Client: The target is a DUF370 domain-containing protein from Bacteria candidate phyla, possibly just one domain of it: MKTLHIGQGVFFGEHEVIGIFSSISLNSDFLEKMKEERKIRNESEKQKSLALIDKKGKVLLYFSRINAGSLIKRITE

My starting binder is this nanobody: EVQLAESGGGLVEPGGSLRLSCAASGRTSSILVMGWGRQAPGKQRELVATISRSGRAFYVDSVKGRFTISRDNAKNTVYLQMNSLKPEDTAVYYCNAQSGRSPDPNGISWGQGTQVTVSS

Here is the predicted structure of the unmutated complex.
Amino acid sequence: MKTLHIGQGVFFGEHEVIGIFSSISLNSDFLEKMKEERKIRNESEKQKSLALIDKKGKVLLYFSRINAGSLIKRITE
Amino acid sequence: EVQLAESGGGLVEPGGSLRLSCAASGRTSSILVMGWGRQAPGKQRELVATISRSGRAFYVDSVKGRFTISRDNAKNTVYLQMNSLKPEDTAVYYCNAQSGRSPDPNGISWGQGTQVTVSS
């Protein structure tokens, strides 16, 4: 059973991960809607990636200072 | 590396349907997520849908209820069934894969794209 550590003690199971993106690859309308619905977590000024997470049917975005390629490698290898 | 080949694009009238396919080859065991993005002329590429290794699908609101993403893990192929198409869906559709073996620091590979045009 693989888990993903996105930094700052935050972990997810592989089954919870819907996608991992660089901060510039998601469209602005989607990001704005997630902000309005208060579904963004771990917000910081130095984030390099966003993890799209399914928590029991609820979709959340978690920011990470770890780049997207490194996060993907952590869970696929 | 992972290579992606899209097919199924075309010209269709509003209200019509198309089914896109994307076959992955190469180091496919390193793929975490497959999906689709699209880019209309003069606009930024936007996320459309993703599907995880376990089959969990995610859709942006503009296509939810009209598009269905599915995955055949044995064939390393992802499909996008597009129903009730609108002129606003006109774009080049790109398959993507998130992979731990990608040379891209963002971990994402893109296909060459397939044109979808919805016009009367």
């Amino acid at each position: 059973m693989k888990t993903l550590h996105i930094g700052q003690g935050v972990f997810f199971g592989e089954h919870e991960v819907i996608g991992i993106f660089s901060s510039i690859s998601l469209n602005s309308d989607f990001l704005e809607k997630m902000k309005e619905e208060r579904k963004i977590r771990n917000e910081s000024e130095k984030q390099k990636s966003l993890a799209l997470i399914d928590k029991k049917g609820k979709v959340l975005l978690y920011f990470s200072r770890i780049n997207a390629g490194s996060l993907i490698k952590r869970i696929t290898e | 590396e992972v290579q992606l080949a899209e097919s199924g694009g075309g010209l269709v009238e509003p209200g019509g349907s198309l089914r896109l396919s994307c076959a992955a080859s190469g180091r496919t065991s390193s793929i975490l997520v497959m999906g689709w993005g699209r880019q209309a002329p003069g606009k930024q590429r936007e996320l459309v849908a993703t599907i995880s290794r376990s089959g969990r699908a995610f859709y942006v609101d503009s296509v939810k209820g009209r598009f269905t993403i599915s995955r055949d893990n044995a064939k390393n192929t992802v499909y996008l069934q597009m129903n009730s198409l609108k002129p606003e869906d006109t774009a080049v559709y790109y398959c993507n894969a998130q992979s731990g073996r990608s040379p891209d620091p963002n971990g994402i590979s893109w296909g060459q794209g397939t044109q979808v045009t919805v016009s009367s």

Where does it sit?

Consultant: It lies across the target's strand from Ile18 to Phe21, reaching helices that carry Glu14 and Phe30, and another running from Ala68 to Thr76. The structures and binding changes here all come from computation, with no laboratory measurement. Numbering is sequential along each chain and follows no antibody scheme.

Client: What does mutating the binder's glutamine 98 to serine in CDR3 do?

Consultant: Predicted binding is essentially unchanged, so the starting design remains the reference for comparison. Gln98 lies against the target's Gly19 and Ile20 and hydrogen bonds to the Ile20 backbone. Serine gives these up and touches Ile72. New contacts elsewhere, including a hydrogen bond from the binder's Thr50 to the target's Ile18 backbone, may compensate.

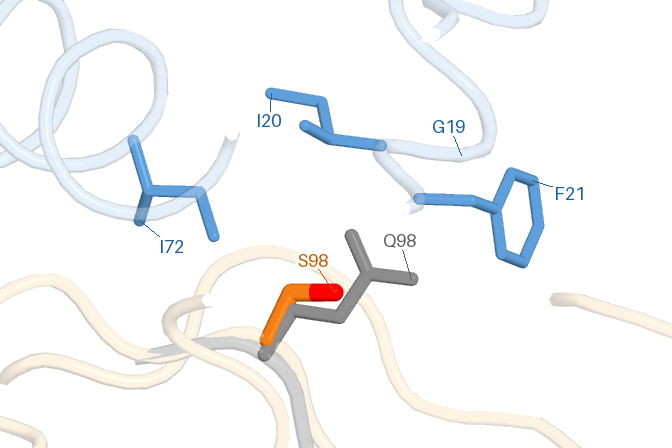
Glutamine 98 to serine near the target's Gly19, Ile20, Phe21 and Ile72, with the old side chain gray, the new one orange and target residues blue. Only one of the repeated predictions is pictured each time, with dashes for its possible hydrogen bonds; some don't hold up in repeat predictions, and the text doesn't count them.

Client: And leucine 32 to phenylalanine, in CDR1?

Consultant: This variant is expected to be a stronger binder and becomes the reference. Leu32 rests against the target's Ile20, Ile75 and Thr76. Phenylalanine keeps those neighbors and also reaches Val17, so the larger ring probably fills this mostly hydrophobic patch better. The gain comes even though the binder's Arg101 loses its salt bridge to the target's Glu77.

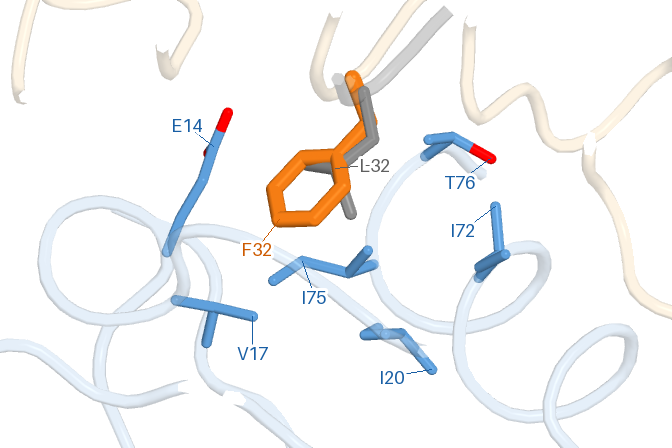
Leucine 32 to phenylalanine among the target's Val17, Ile20, Ile75 and Thr76.

Client: What about phenylalanine 32 to valine?

Consultant: That is predicted to weaken binding, and Phe32 stays. Valine still meets the target's Ile75 and Thr76 but no longer reaches Val17 or Ile20. It is hydrophobic too, but apparently too short to span the gap between helix and strand.

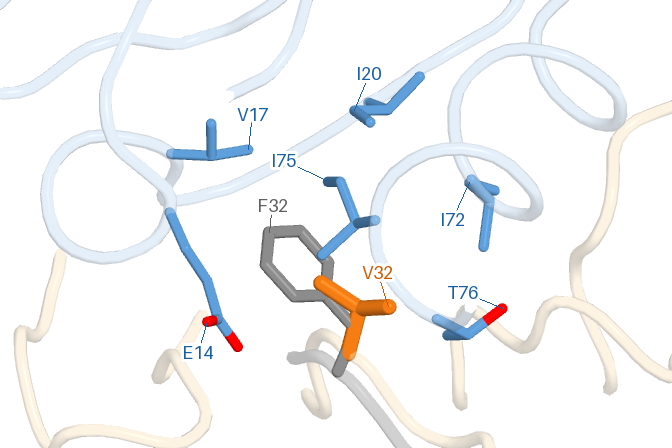
Phenylalanine 32 to valine beside the target's Val17, Ile20, Ile75 and Thr76.

Client: Next door in CDR1, how does valine 33 to serine fare?

Consultant: The mutation is predicted to strengthen binding, so Ser33 joins Phe32 in the reference. Valine leans on the target's Ile18 and Gly19, whereas serine hydrogen bonds to the Ile18 backbone, a role the binder's Thr50 gives up. A small polar side chain seems well suited to the strand's exposed backbone. The binder's Phe32 also trades its contact with the target's Ile20 for one with Glu14.

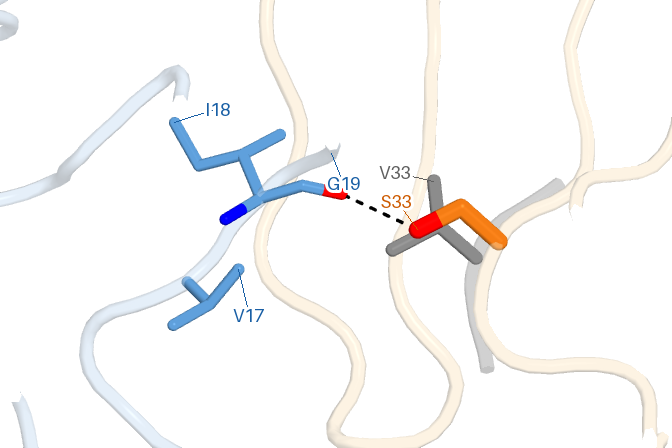
Valine 33 to serine alongside the target's Val17, Ile18 and Gly19.

Client: With Ser33 in place, what does phenylalanine 32 to valine do?

Consultant: The variant is expected to be a much weaker binder, and the reference stands. The ring touches the target's Glu14, Val17, Ile75 and Thr76, while valine meets only Ile72 and Ile75. The binder's Ser33, Arg53 and Arg56 also lose hydrogen bonds to the target's backbone. This suggests that the ring helps seat the surrounding loops, which could explain the larger penalty here.

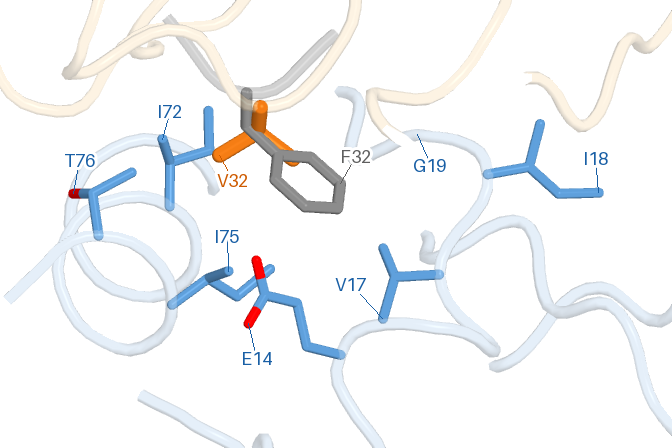
Phenylalanine 32 to valine near the target's Glu14, Val17, Ile72, Ile75 and Thr76.

Client: Moving to CDR2, what about serine 52 to aspartate?

Consultant: A large weakening of binding is predicted, so Ser52 is kept. Serine sits against the target's Ile18, while aspartate only grazes Val17 and Ile18. The binder also loses Ser33's hydrogen bond and Arg53's salt bridge to the target's Glu14. A negative charge is probably hard to accommodate beside hydrophobic residues and backbone carbonyls.

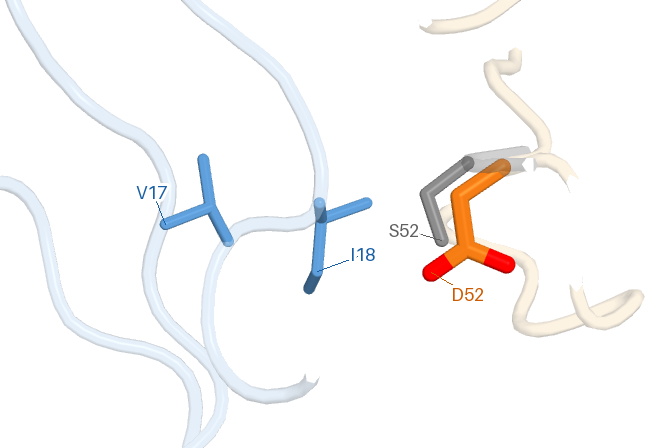
Serine 52 to aspartate next to the target's Val17 and Ile18.

Client: And serine 99 to asparagine, in CDR3?

Consultant: The prediction hardly moves, and the reference is unchanged. Both side chains only brush the target's Ile72, so this position seems to lie at the margin of the interface.

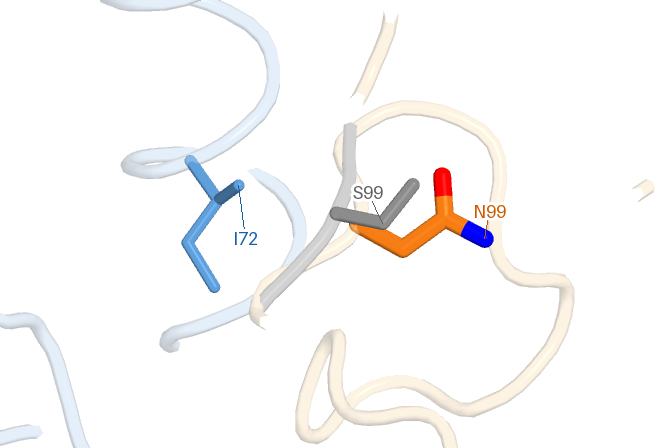
Serine 99 to asparagine near the target's Ile72.

Client: How about threonine 50 to methionine, in CDR2?

Consultant: Methionine is predicted to weaken binding, so it is not carried forward. Threonine rests against the target's Phe21, and methionine touches both Phe21 and Ile18. The contacts alone don't explain the loss, though a long side chain might crowd the approach to the strand.

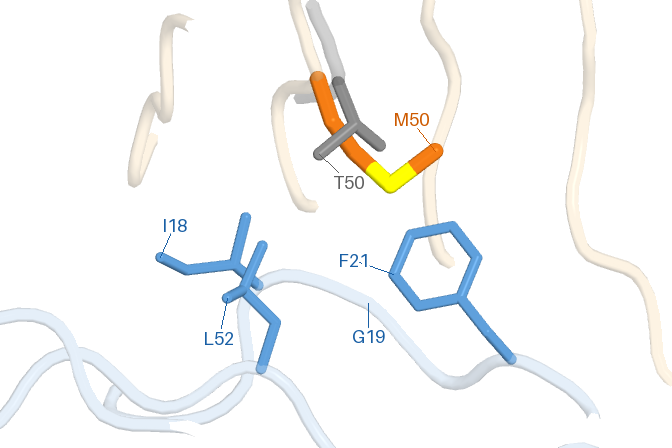
Threonine 50 to methionine near the target's Ile18, Gly19, Phe21 and Leu52.

Client: What happens with phenylalanine 58 to leucine in CDR2, together with glutamine 98 to valine in CDR3?

Consultant: The pair is expected to make a far weaker binder, and neither mutation is adopted. In the reference, Phe58 nestles among the target's Ile18, Phe30, Leu52 and Val59. Gln98 contacts Gly19, Ile20 and Ile72 and hydrogen bonds to the Ile20 backbone. The variant cannot be placed reliably on the target, so its contacts are unknown. Losing the ring from that hydrophobic cluster is a plausible cause, but valine also removes a hydrogen bond, and the effects cannot be separated.

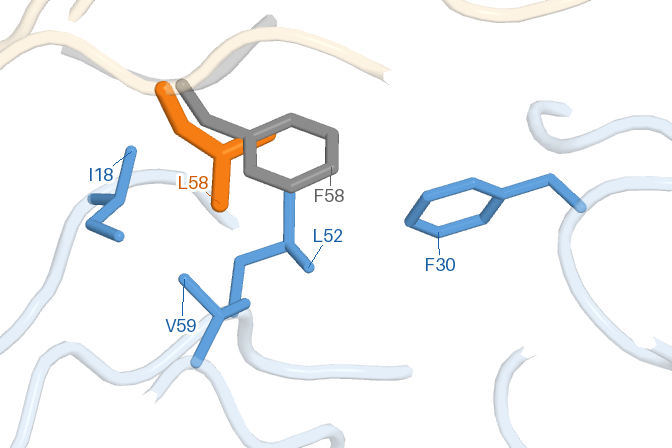
Phenylalanine 58 to leucine with the target's Ile18, Phe30, Leu52 and Val59.

Client: What does serine 54 to glycine do in CDR2?

Consultant: It leaves predicted binding about level, and the reference keeps Ser54. Serine only skims the target's Glu14 and His15, and glycine makes no lasting contact, so there seems to be little to lose.

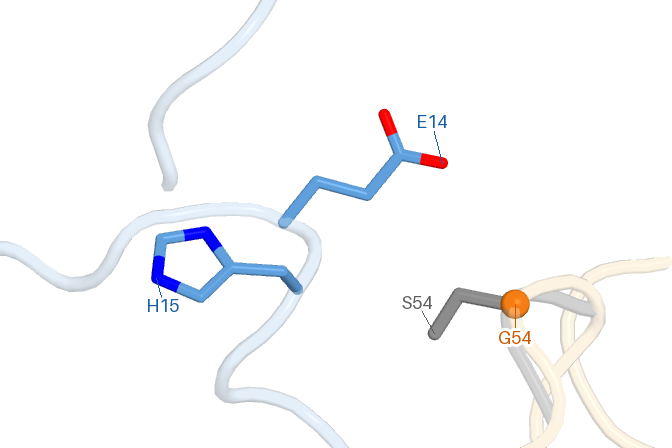
Serine 54 to glycine near the target's Glu14 and His15.

Client: And serine 52 to asparagine?

Consultant: This variant is expected to bind about as well as the reference, which stays as it is. Asparagine keeps serine's contact with the target's Ile18 and adds hydrogen bonds to the backbone of His15 and Val17, without a clear net gain. It is close to aspartate in size but is neutral and can donate hydrogen bonds, so aspartate's trouble is more likely charge than bulk.

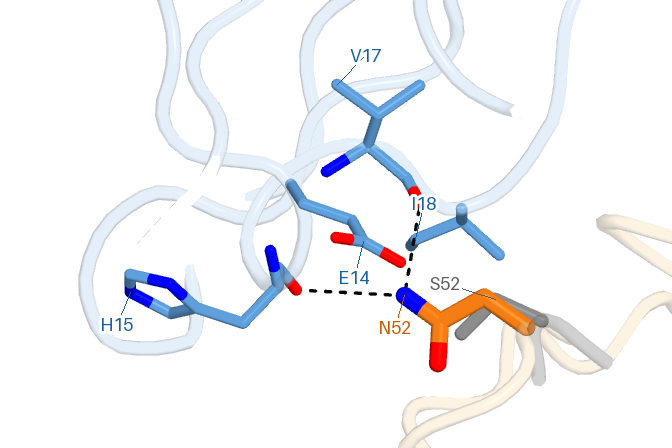
Serine 52 to asparagine beside the target's Glu14, His15, Val17 and Ile18.

Client: What about arginine 53 to serine, also in CDR2?

Consultant: Weaker binding is predicted, and Arg53 remains. Arginine forms a salt bridge with the target's Glu14, hydrogen bonds to the Ile75 backbone and lies against Thr76. Serine, short and uncharged, keeps no consistent contact. The binder's Phe32 also loses touch with Glu14.

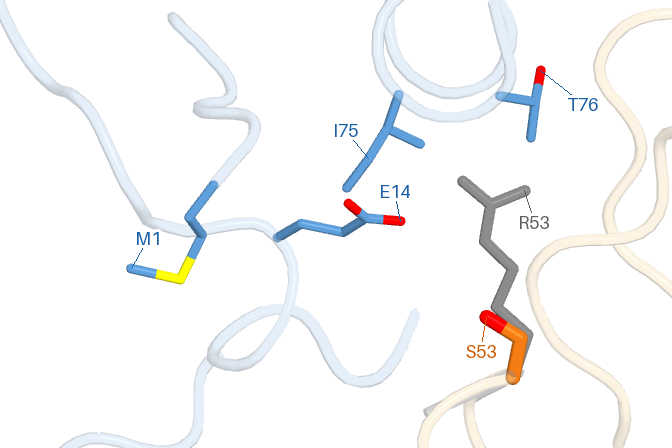
Arginine 53 to serine near the target's Glu14, Ile75 and Thr76.

Client: How do serine 30 to tyrosine in CDR1 and serine 54 to valine in CDR2 fare together?

Consultant: Together they are predicted to strengthen binding, and both enter the reference. At position 30, tyrosine only brushes the target's Thr76, just as serine does. At position 54, valine turns a glancing contact with Glu14 and His15 into a closer fit against Glu14, perhaps along the nonpolar part of its side chain. That is the more visible change, but neither mutation appears alone, so the credit belongs to the pair.

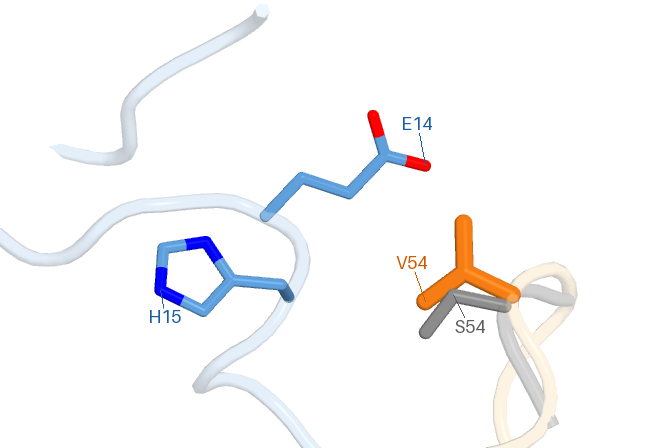
Serine 54 to valine beside the target's Glu14 and His15.

Client: What about serine 33 to histidine?

Consultant: The result is expected to be a weaker binder, so Ser33 is retained. Histidine gives up serine's hydrogen bond to the target's Ile18 backbone, lies along Gly19, Ile20 and Phe21, and bonds to the Ile20 backbone instead. Meanwhile the binder's Gln98 loses its snug fit against Gly19 and Ile20. The ring appears to compete with a neighbor for the same stretch of strand.

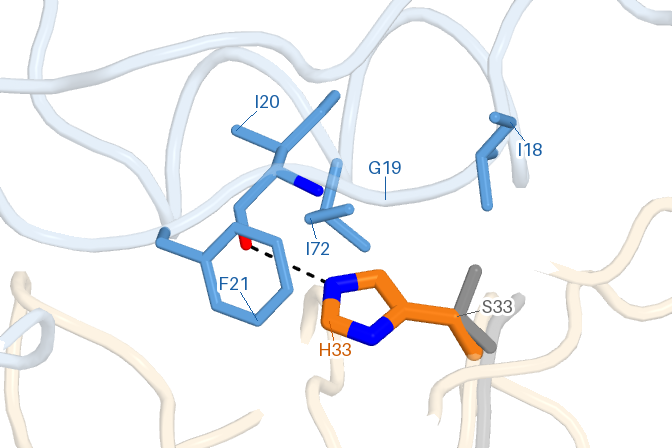
Serine 33 to histidine along the target's Ile18, Gly19, Ile20 and Phe21.

Client: And arginine 53 to serine, now that Tyr30 and Val54 are present?

Consultant: Here too it is predicted to weaken binding, leaving the reference intact. Arginine's salt bridge to the target's Glu14 and hydrogen bond to the Ile75 backbone disappear. Serine merely grazes Glu14, and the binder's Phe32 again loses contact with that residue. Arginine does sit near the target's positively charged Lys2, but its favorable contacts seem to outweigh any repulsion.

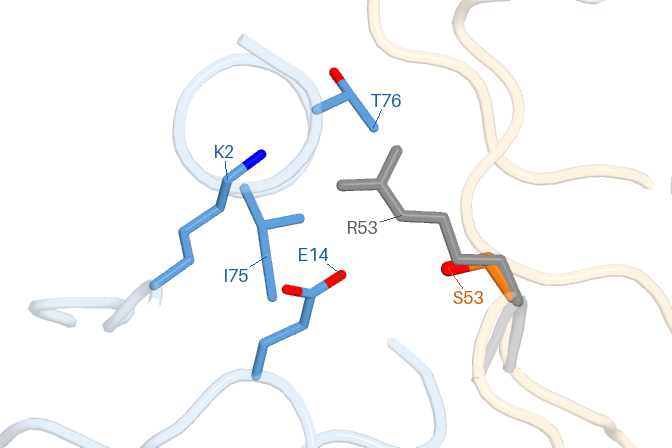
Arginine 53 to serine near the target's Lys2, Glu14, Ile75 and Thr76.

Client: In CDR3, what about serine 99 to glycine with asparagine 106 to aspartate?

Consultant: This combination is predicted to weaken binding sharply and is set aside. Position 99 stays in faint contact with the target's Ile72, while Asp106 keeps asparagine's contact with Ser22 and adds a hydrogen bond to it. Those local contacts don't account for the drop. Farther away, the binder's Arg53 loses its bond to the Ile75 backbone and Val54 leaves Glu14. Glycine's flexibility or aspartate's charge might shift the binder, but either mutation could be responsible.

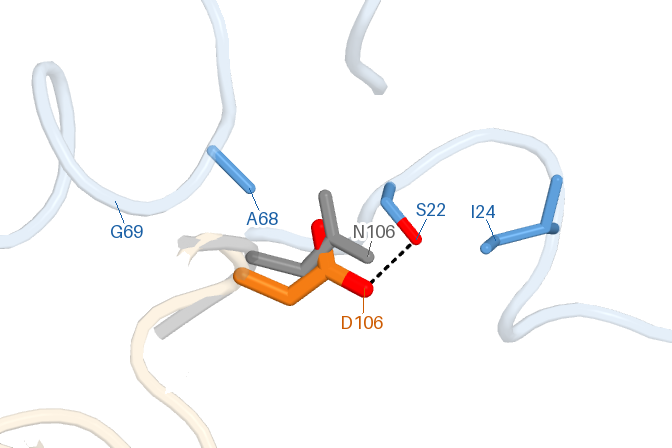
Asparagine 106 to aspartate near the target's Ser22, Ile24, Ala68 and Gly69.

Client: Which design comes out best overall?

Consultant: The one carrying Tyr30, Phe32, Ser33 and Val54. It has a confidently modelled interface and is expected to be a much stronger binder than the starting design. Its sequence is: EVQLAESGGGLVEPGGSLRLSCAASGRTSYIFSMGWGRQAPGKQRELVATISRVGRAFYVDSVKGRFTISRDNAKNTVYLQMNSLKPEDTAVYYCNAQSGRSPDPNGISWGQGTQVTVSS

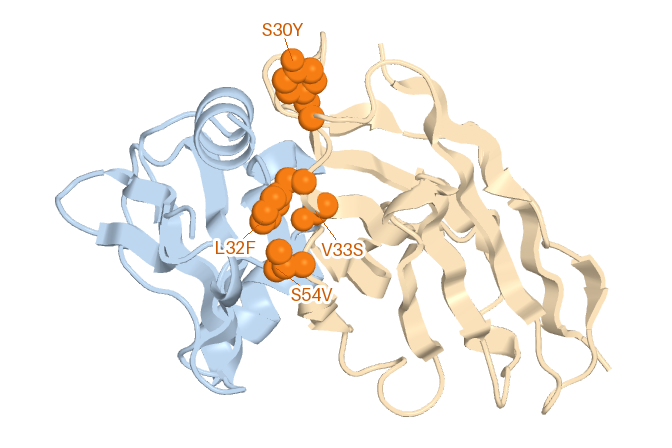
The whole final complex, with the target pale blue, the binder pale orange and the side chains that differ from the start as orange spheres.

Client: So what does this target want from a binder?

Consultant: The predictions favor an aromatic ring at binder position 32, against the target's Val17, Ile75 and Thr76, and a small hydrogen-bonding residue at 33, facing the Ile18 backbone. They favor arginine at 53, linking the target's Glu14 to the Ile75 backbone, a compact threonine at 50 and a neutral polar residue at 52. Tyr30 and Val54 are favored as a pair.

The binder's Phe58 occupies the target's hydrophobic cluster of Ile18, Phe30, Leu52 and Val59, and Gln98 meets the strand at Ile20. Both are reasonable to keep, although Phe58 is never changed alone and serine at 98 is tolerated in the starting design.

The predictions argue against shrinking 32 or 53, adding bulk at 33 or 50, and placing a negative charge at 52. They also disfavor pairing Leu58 with Val98, or Gly99 with Asp106.